Scientist: A tryptophan sits among the strands and loops of this site on a DUF943 family protein from Franconibacter, and the binder facing it is a nanobody.

The target sequence is: MAAWQITRPAKIMAVNGVALFVKNIPSSDAGKIKWWNENKKLFSEKYHLMNNSDNFLIIFMDFGDGYQELPEPGWTSFDKSEDDFICFDNVKSKKRCIYKDWVFDVSGNMSKKVFINIAGKTYIQMPDGKTELAVEK

The starting nanobody is: EVQLVESGGGVVQPGRSLRLSCAASGFTISTYYPSWVRQAPGKGLEWIGDIITSDIIFYNPSLKSLVTISRDDSTNTLYLQMNSLRAEDTAIYYCAKSGGGFKYVYDLWGKGTLVTVSS

Co-folded model of the target and the binder:
């Protein structure tokens, strides 16, 4: 218990296109930005998500409770239904679906800036790595 | 030129289904997370849903039983399937693009397509 509590980093558990399902996403804005900065190489090299630095999008989903069975039809609880899940056909189990919980995302465009969207806020990261909160509307 | 063009609107009877299309040109729809939005007469904008990948779609909870969003990357086209239409679904339906920038700011809108649900 102690070791994994001290060193429990965010871990990518599943992938669908530009969406990464991540266990232990840092809870604070600063933590998320730090984790993004520390793992750009991983997203680019292992997951091939930043091959075009002028036009990329990465979406970080909370892994949450992990792989689950779909809820039974008509037995909805707390707004969750089959439509709230994505199912992974390569998982040989009824517990093969993950709740879709979009936590934050990162994108780049032709300006060479990186846009980090967290909970209705946008942080802009300059090419030199400087990251500042954009003016909120 | 960068455009979104909606089509498929018209007059339809209650209880019927209708499929709307949104053709994108000048950019690749799969590199963004486009949305469907509607506006009923005299009301504000109502978000319908976002499509992130062909398998990851987010819906407005109040509408998710009525709509299905999909896309065809080979034709660069976004779709909205609407079922069991009611008079309250009368609205102008827009597709909109966000991504590669501020998430909550749509930087490109279609002109909209009118759906009228009337007996």
């Amino acid at each position: 218990m102690a070791a994994w509590q001290i060193t429990r980093p965010a871990k990518i558990m599943a992938v669908n296109g530009v969406a990464l399902f991540v266990k232990n996403i840092p809870s604070s804005d600063a933590g998320k930005i730090k984790w993004w900065n520390e793992n750009k190489k991983l997203f680019s090299e292992k997951y091939h998500l930043m091959n075009n630095s002028d036009n990329f999008l990465i979406i970080f989903m909370d892994f949450g409770d992990g792989y689950q069975e779909l809820p039974e039809p008509g037995w909805t609880s707390f707004d969750k239904s089959e439509d709230d899940f994505i199912c992974f056909d390569n998982v040989k189990s009824k517990k093969r679906c993950i709740y879709k919980d979009w936590v934050f995302d990162v994108s780049g465009n032709m300006s060479k800036k990186v846009f980090i969207n967290i909970a209705g806020k946008t942080y802009i990261q300059m090419p030199d790595g400087k990251t500042e909160l954009a003016v909120e509307k | 030129e960068v455009q979104l063009v909606e089509s498929g609107g018209g007059v339809v009877q209650p209880g019927r289904s209708l499929r709307l299309s949104c053709a994108a040109s000048g950019f690749t729809i799969s590199t963004y997370y486009p949305s469907w939005v509607r506006q009923a007469p005299g009301k504000g904008l109502e978000w319908i849903g976002d499509i992130i990948t062909s398998d990851i779609i987010f819906y407005n909870p109040s509408l998710k039983s009525l709509v299905t969003i999909s896309r065809d990357d080979s034709t660069n086209t976004l779709y909205l399937q609407m079922n069991s239409l009611r008079a309250e679904d009368t609205a102008i339906y827009y597709c909109a693009k966000s991504g590669g920038g501020f998430k909550y700011v749509y930087d490109l809108w279609g002109k909209g397509t009118l759906v009228t649900v009337s007996s």

How do they meet?

Colleague: All structures and binding effects here are computer predictions, with nothing measured. Numbering runs sequentially along each chain, without an antibody scheme. That tryptophan, target Trp102, touches all three binding loops: Tyr33 in CDR1, Ile52 and Phe58 in CDR2, and Lys103 in CDR3. CDR2 also hydrogen-bonds to target Asn16 and Lys100, while CDR3 reaches target Phe115. Each design is compared with its parent, the best design so far.

Scientist: What happens with alanine in place of binder Ile52?

Colleague: Predicted affinity falls. Ile52 rests against target Ile59 and Trp102, and the alanine design has no reliable binding pose. A methyl group is probably too short to cover that hydrophobic surface.

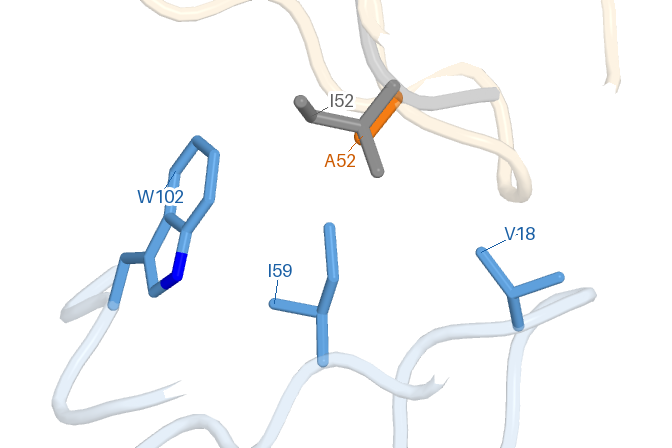
Alanine (orange) in place of binder Ile52 (gray), overlaid on the parent's pose, with target Val18, Ile59 and Trp102 in blue. In every panel, a dashed line is a polar contact in that particular model; the text counts only contacts that most of the models share.

Scientist: And valine in place of Ile57, also in CDR2?

Colleague: It is predicted to destabilize the complex. Ile57 hydrogen-bonds through its backbone to target Lys100, and the valine design cannot be placed with confidence. Valine has the same backbone groups, so that contact does not explain the loss.

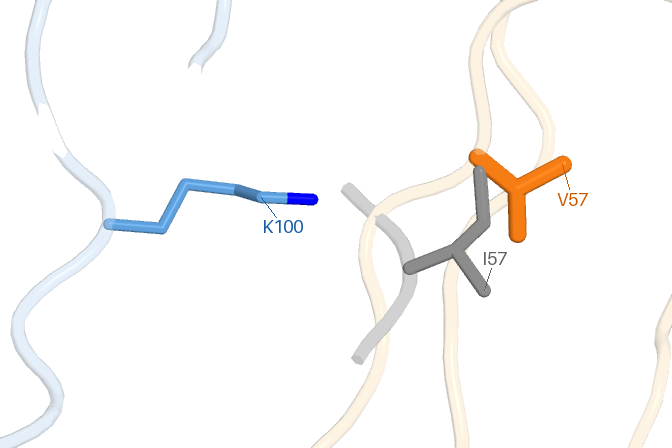
Valine in place of binder Ile57, with target Lys100.

Scientist: In CDR3, what about asparagine in place of Lys103?

Colleague: Predicted affinity falls. The lysine lies against target Trp102, whereas the variant's position is uncertain. Lysine's long carbon chain can cover an aromatic ring, which short, polar asparagine may do poorly.

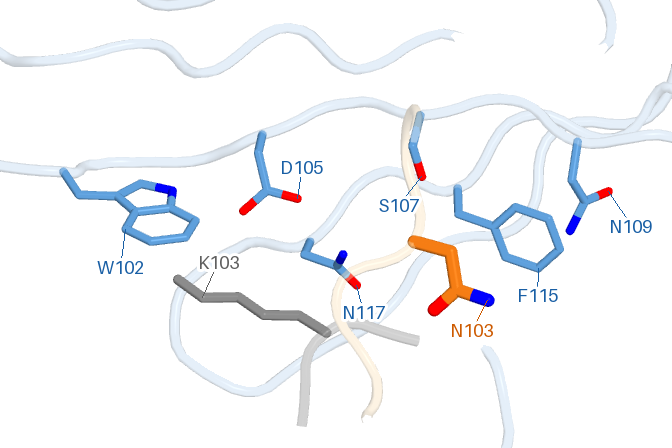
Asparagine in place of binder Lys103, overlaid on the parent's pose, with target Trp102, Asp105 and Asn117.

Scientist: What does glycine in place of the binder's Phe102 do?

Colleague: The mutation is predicted to destabilize the complex. This CDR3 ring nestles against target Phe115, Thr122 and Ala134, and without it no dependable pose emerges. Glycine removes the side chain and may also loosen the loop.

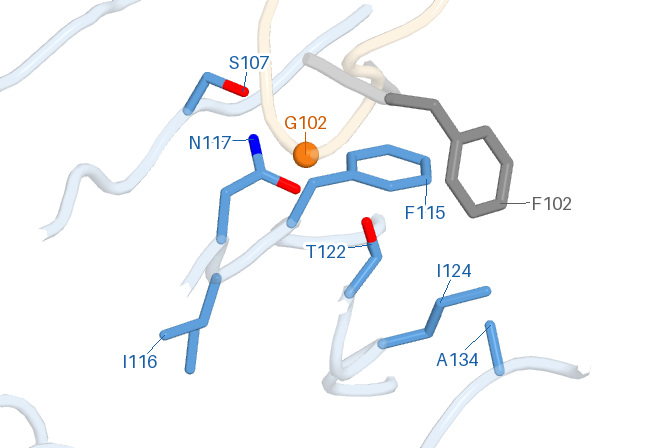
Glycine in place of binder Phe102, overlaid on the parent's pose, with target Phe115, Thr122 and Ala134.

Scientist: How does tyrosine in place of binder Lys103 fare?

Colleague: Predicted affinity falls here too. Tyrosine could in principle stack on target Trp102, where the lysine lies, but no trustworthy pose supports that. Since asparagine also loses, the position may need lysine's flexible reach or its positive charge.

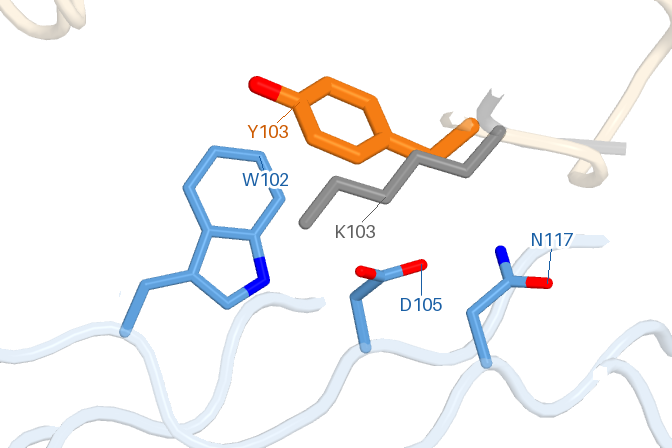
Tyrosine in place of binder Lys103, with target Trp102, Asp105 and Asn117.

Scientist: And glycine in place of its CDR3 neighbour, Tyr104?

Colleague: That is predicted to destabilize the complex. Tyr104 has no persistent contact with the target, and the variant's pose is unresolved, so contacts offer no explanation. The tyrosine might help hold CDR3 in shape.

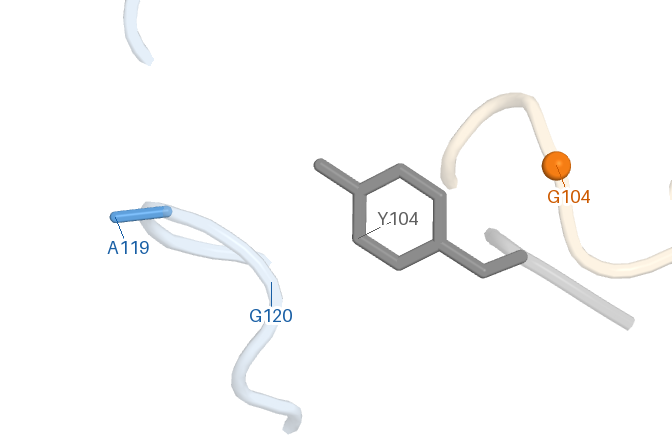
Glycine in place of binder Tyr104, overlaid on the parent's pose, with target Ala119 and Gly120.

Scientist: What comes of tyrosine in place of Gly101 in CDR3?

Colleague: Predicted affinity falls. The glycine backbone hydrogen-bonds to target Ser107 and Asn117, while the tyrosine design finds no convincing placement. Where a backbone approaches the target so closely, there may be little room for a ring.

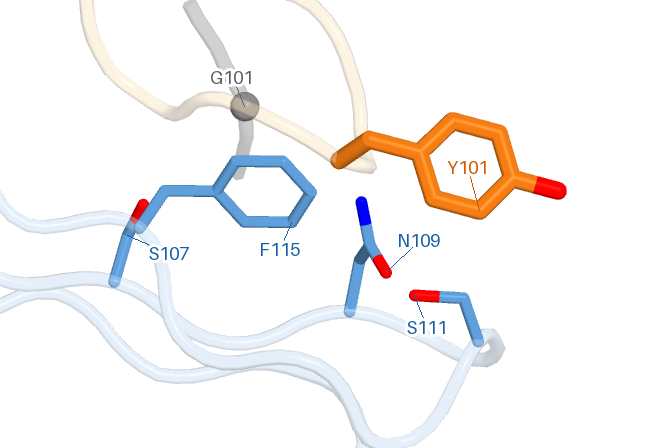
Tyrosine in place of binder Gly101, overlaid on the parent's pose, with target Ser107, Asn109 and Phe115.

Scientist: What about methionine in place of binder Phe102?

Colleague: Methionine is predicted to destabilize the complex. The pose is too uncertain to say whether it inherits the contacts with target Phe115, Thr122 and Ala134. Taken with the glycine result, this suggests that a broad, flat ring suits the patch better than hydrophobicity alone.

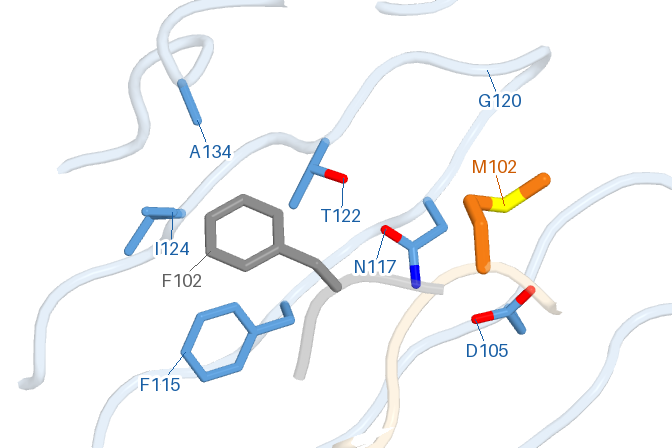
Methionine in place of binder Phe102, overlaid on the parent's pose, with target Phe115, Thr122 and Ala134.

Scientist: And methionine in place of Ile52 in CDR2?

Colleague: Predicted affinity falls. Isoleucine's fit against target Ile59 and Trp102 gives way to an ill-defined complex. Both the smaller alanine and the longer methionine lose, so a compact, branched shape may be what matters.

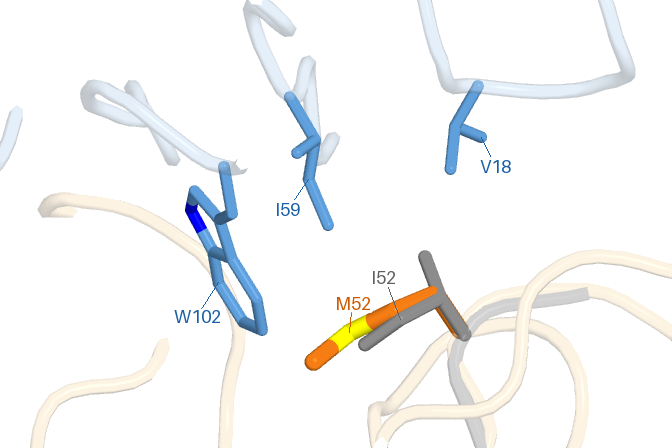
Methionine in place of binder Ile52, overlaid on the parent's pose, with target Val18, Ile59 and Trp102.

Scientist: How does proline in place of binder Tyr104 compare with the parent?

Colleague: It is predicted to destabilize the complex. Contacts again say little, because the tyrosine makes no lasting ones with the target and the variant cannot be reliably positioned. Proline restricts a backbone and glycine frees it, yet either could disturb the loop's shape.

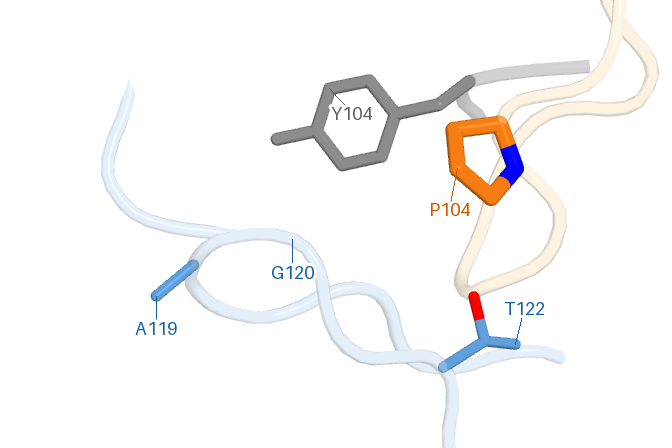
Proline in place of binder Tyr104, overlaid on the parent's pose, with target Ala119, Gly120 and Thr122.

Scientist: What does glutamine in place of Thr53 do in CDR2?

Colleague: Predicted affinity falls, so the starting design remains the parent. Thr53 hydrogen-bonds to target Asn16, and the glutamine design has no clear binding mode. Glutamine can also form hydrogen bonds, but its extra length may carry the polar group past that partner.

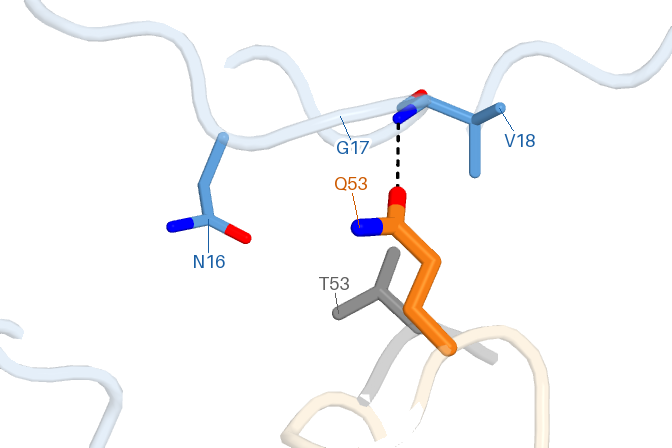
Glutamine in place of binder Thr53, with target Asn16, Gly17 and Val18.

Scientist: In CDR1, what about valine in place of Tyr33?

Colleague: Predicted affinity rises sharply, and this design becomes the parent. Tyrosine touches target Leu57 and Trp102, whereas valine keeps only Trp102, so the contacts alone do not account for the gain. One reading is that the bulky ring crowds the interface, and a small hydrophobic side chain lets the loops settle around the tryptophan.

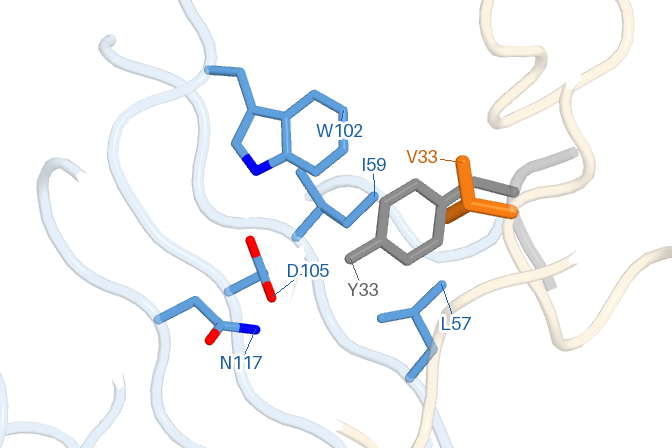
Valine in place of binder Tyr33, with target Leu57, Ile59 and Trp102.

Scientist: With Val33 carried forward, what does glutamine in place of binder Thr31 do?

Colleague: Predicted affinity is essentially unchanged, and the parent keeps threonine. Either residue at this CDR1 position only grazes target Asn55 and Leu57, which probably leaves little to gain or lose from the swap.

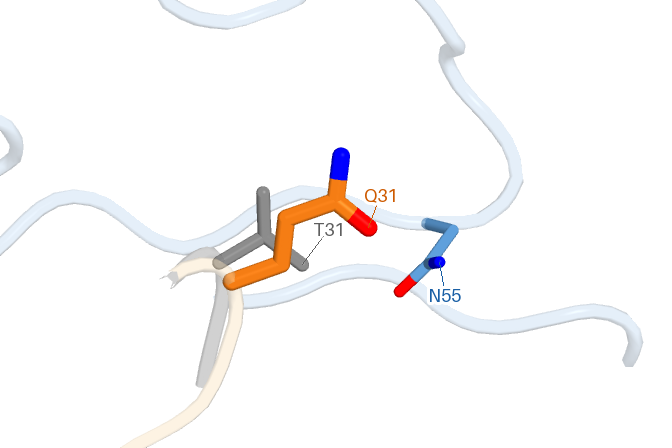
Glutamine in place of binder Thr31, with target Asn55.

Scientist: And leucine in place of binder Ile52?

Colleague: That is predicted to destabilize the complex severely. The parent's isoleucine sits against target Ile59 and Trp102, but the leucine design lacks a credible pose. Leucine has the same atoms and branches one carbon farther out. Alongside alanine and methionine, it suggests that this spot is selective for isoleucine's shape.

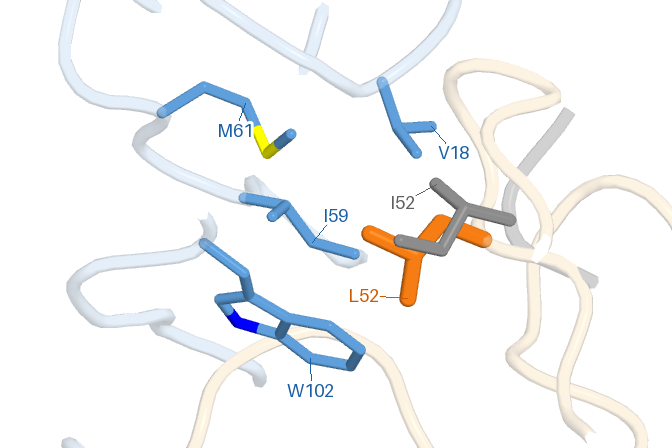
Leucine in place of binder Ile52, overlaid on the parent's pose, with target Ile59, Met61 and Trp102.

Scientist: What happens with tyrosine in place of Phe58 in CDR2?

Colleague: Predicted affinity falls. Phenylalanine contacts target Met61, Lys100 and Trp102, and tyrosine retains only Trp102. Binder Ile56 picks up target Met61, but binder Val33 loses the tryptophan. The added hydroxyl may be awkward in these largely nonpolar surroundings, shifting the ring and its neighbours.

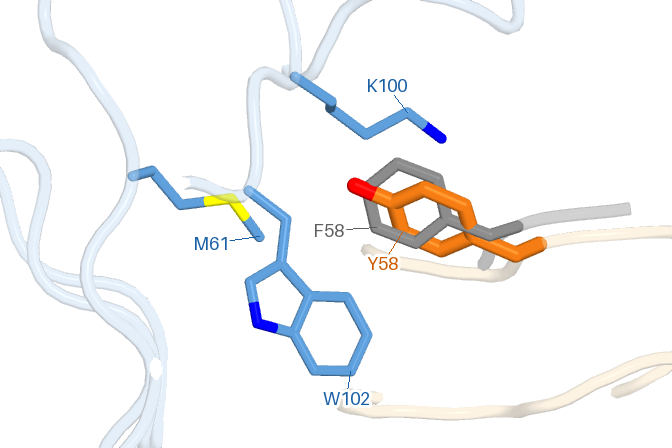
Tyrosine in place of binder Phe58, with target Met61, Lys100 and Trp102.

Scientist: How does leucine in place of binder Val33 fare?

Colleague: Leucine is predicted to destabilize the complex, so valine stays. Both touch target Trp102, and binder Ile56 even gains contact with target Met61, so lost contacts are not the explanation. With valine ahead of both leucine and tyrosine, the space here seems to suit a smaller side chain.

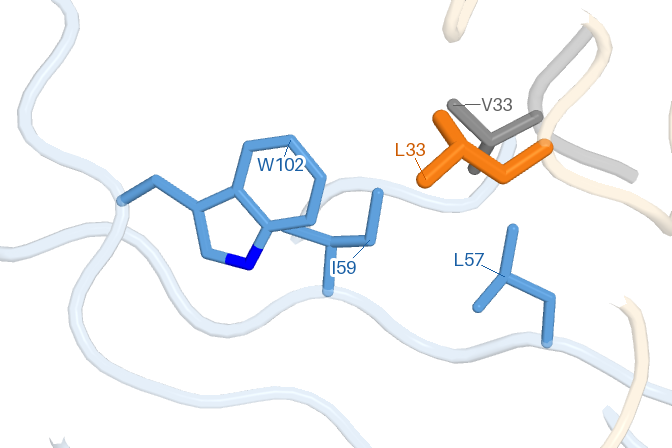
Leucine in place of binder Val33, with target Leu57, Ile59 and Trp102.

Scientist: What about methionine in place of Gly100 in CDR3?

Colleague: It is predicted to stabilize the complex, and the mutation is kept. Glycine offers a backbone hydrogen bond to target Asn109. Methionine's backbone bonds to target Ser107 and Asn117 instead, and the residue lies against target Asn55, Ser107, Gly108 and Phe115. Elsewhere, binder Phe102 gains backbone hydrogen bonds to target Asn117 and Thr122, and binder Lys64 gains a hydrogen bond to target Ser81. The flexible side chain plausibly fills unused space and reseats CDR3 along the target's strands.

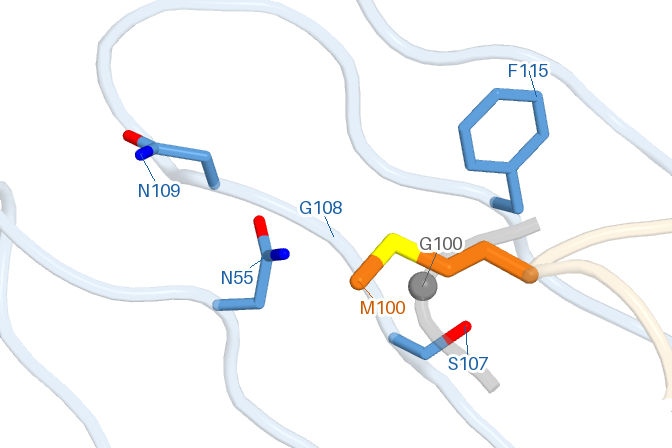
Methionine in place of binder Gly100, with target Asn55, Ser107, Gly108, Asn109 and Phe115.

Scientist: Which design ranks highest overall?

Colleague: The one combining valine in place of Tyr33 with methionine in place of Gly100. Its predicted affinity is far above that of the start, though confidence in the modelled interface is moderate.

Its sequence is: EVQLVESGGGVVQPGRSLRLSCAASGFTISTYVPSWVRQAPGKGLEWIGDIITSDIIFYNPSLKSLVTISRDDSTNTLYLQMNSLRAEDTAIYYCAKSGMGFKYVYDLWGKGTLVTVSS

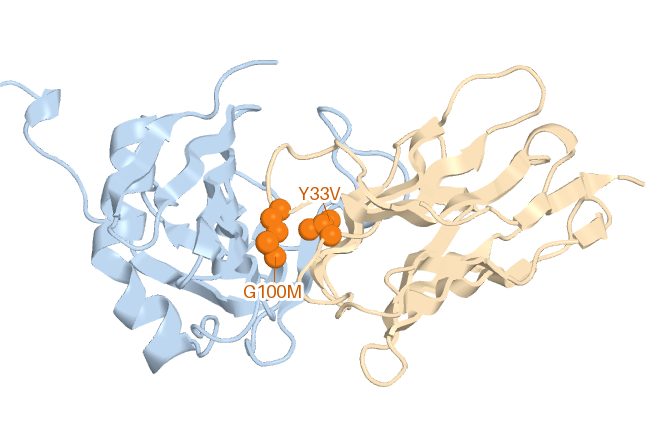
The whole final complex, with the target pale blue, the binder pale orange and the side chains of binder Val33 and Met100 as orange spheres.

Scientist: So what does this target want from a binder?

Colleague: The predictions favor a closely fitted surround for target Trp102: a small valine at binder position 33, isoleucine at 52, phenylalanine at 58 and lysine's long chain at 103. Nearby, the short polar side chains of binder Thr53 and Asp55 suit hydrogen bonding around target Asn16, and binder Ile56 covers target Phe21 and Ile86. The backbone of binder Ile57 bonds to target Lys100, and framework Lys64 forms a salt bridge with target Asp84. The roles of Asp55, Ile56 and Lys64 rest on modelled contacts alone, since no design varies them.

Along the target strands bearing Ser107, Phe115, Asn117 and Thr122, the predictions favor CDR3 backbone hydrogen bonds, with methionine at binder position 100, glycine at 101 and phenylalanine at 102. They argue against larger side chains at 33, a hydroxyl on the ring at 58, a bulky ring at 101, and glycine or proline for Tyr104. Even conservative mutations call for caution, because predicted affinity falls with valine at 57 and falls steeply with leucine at 52.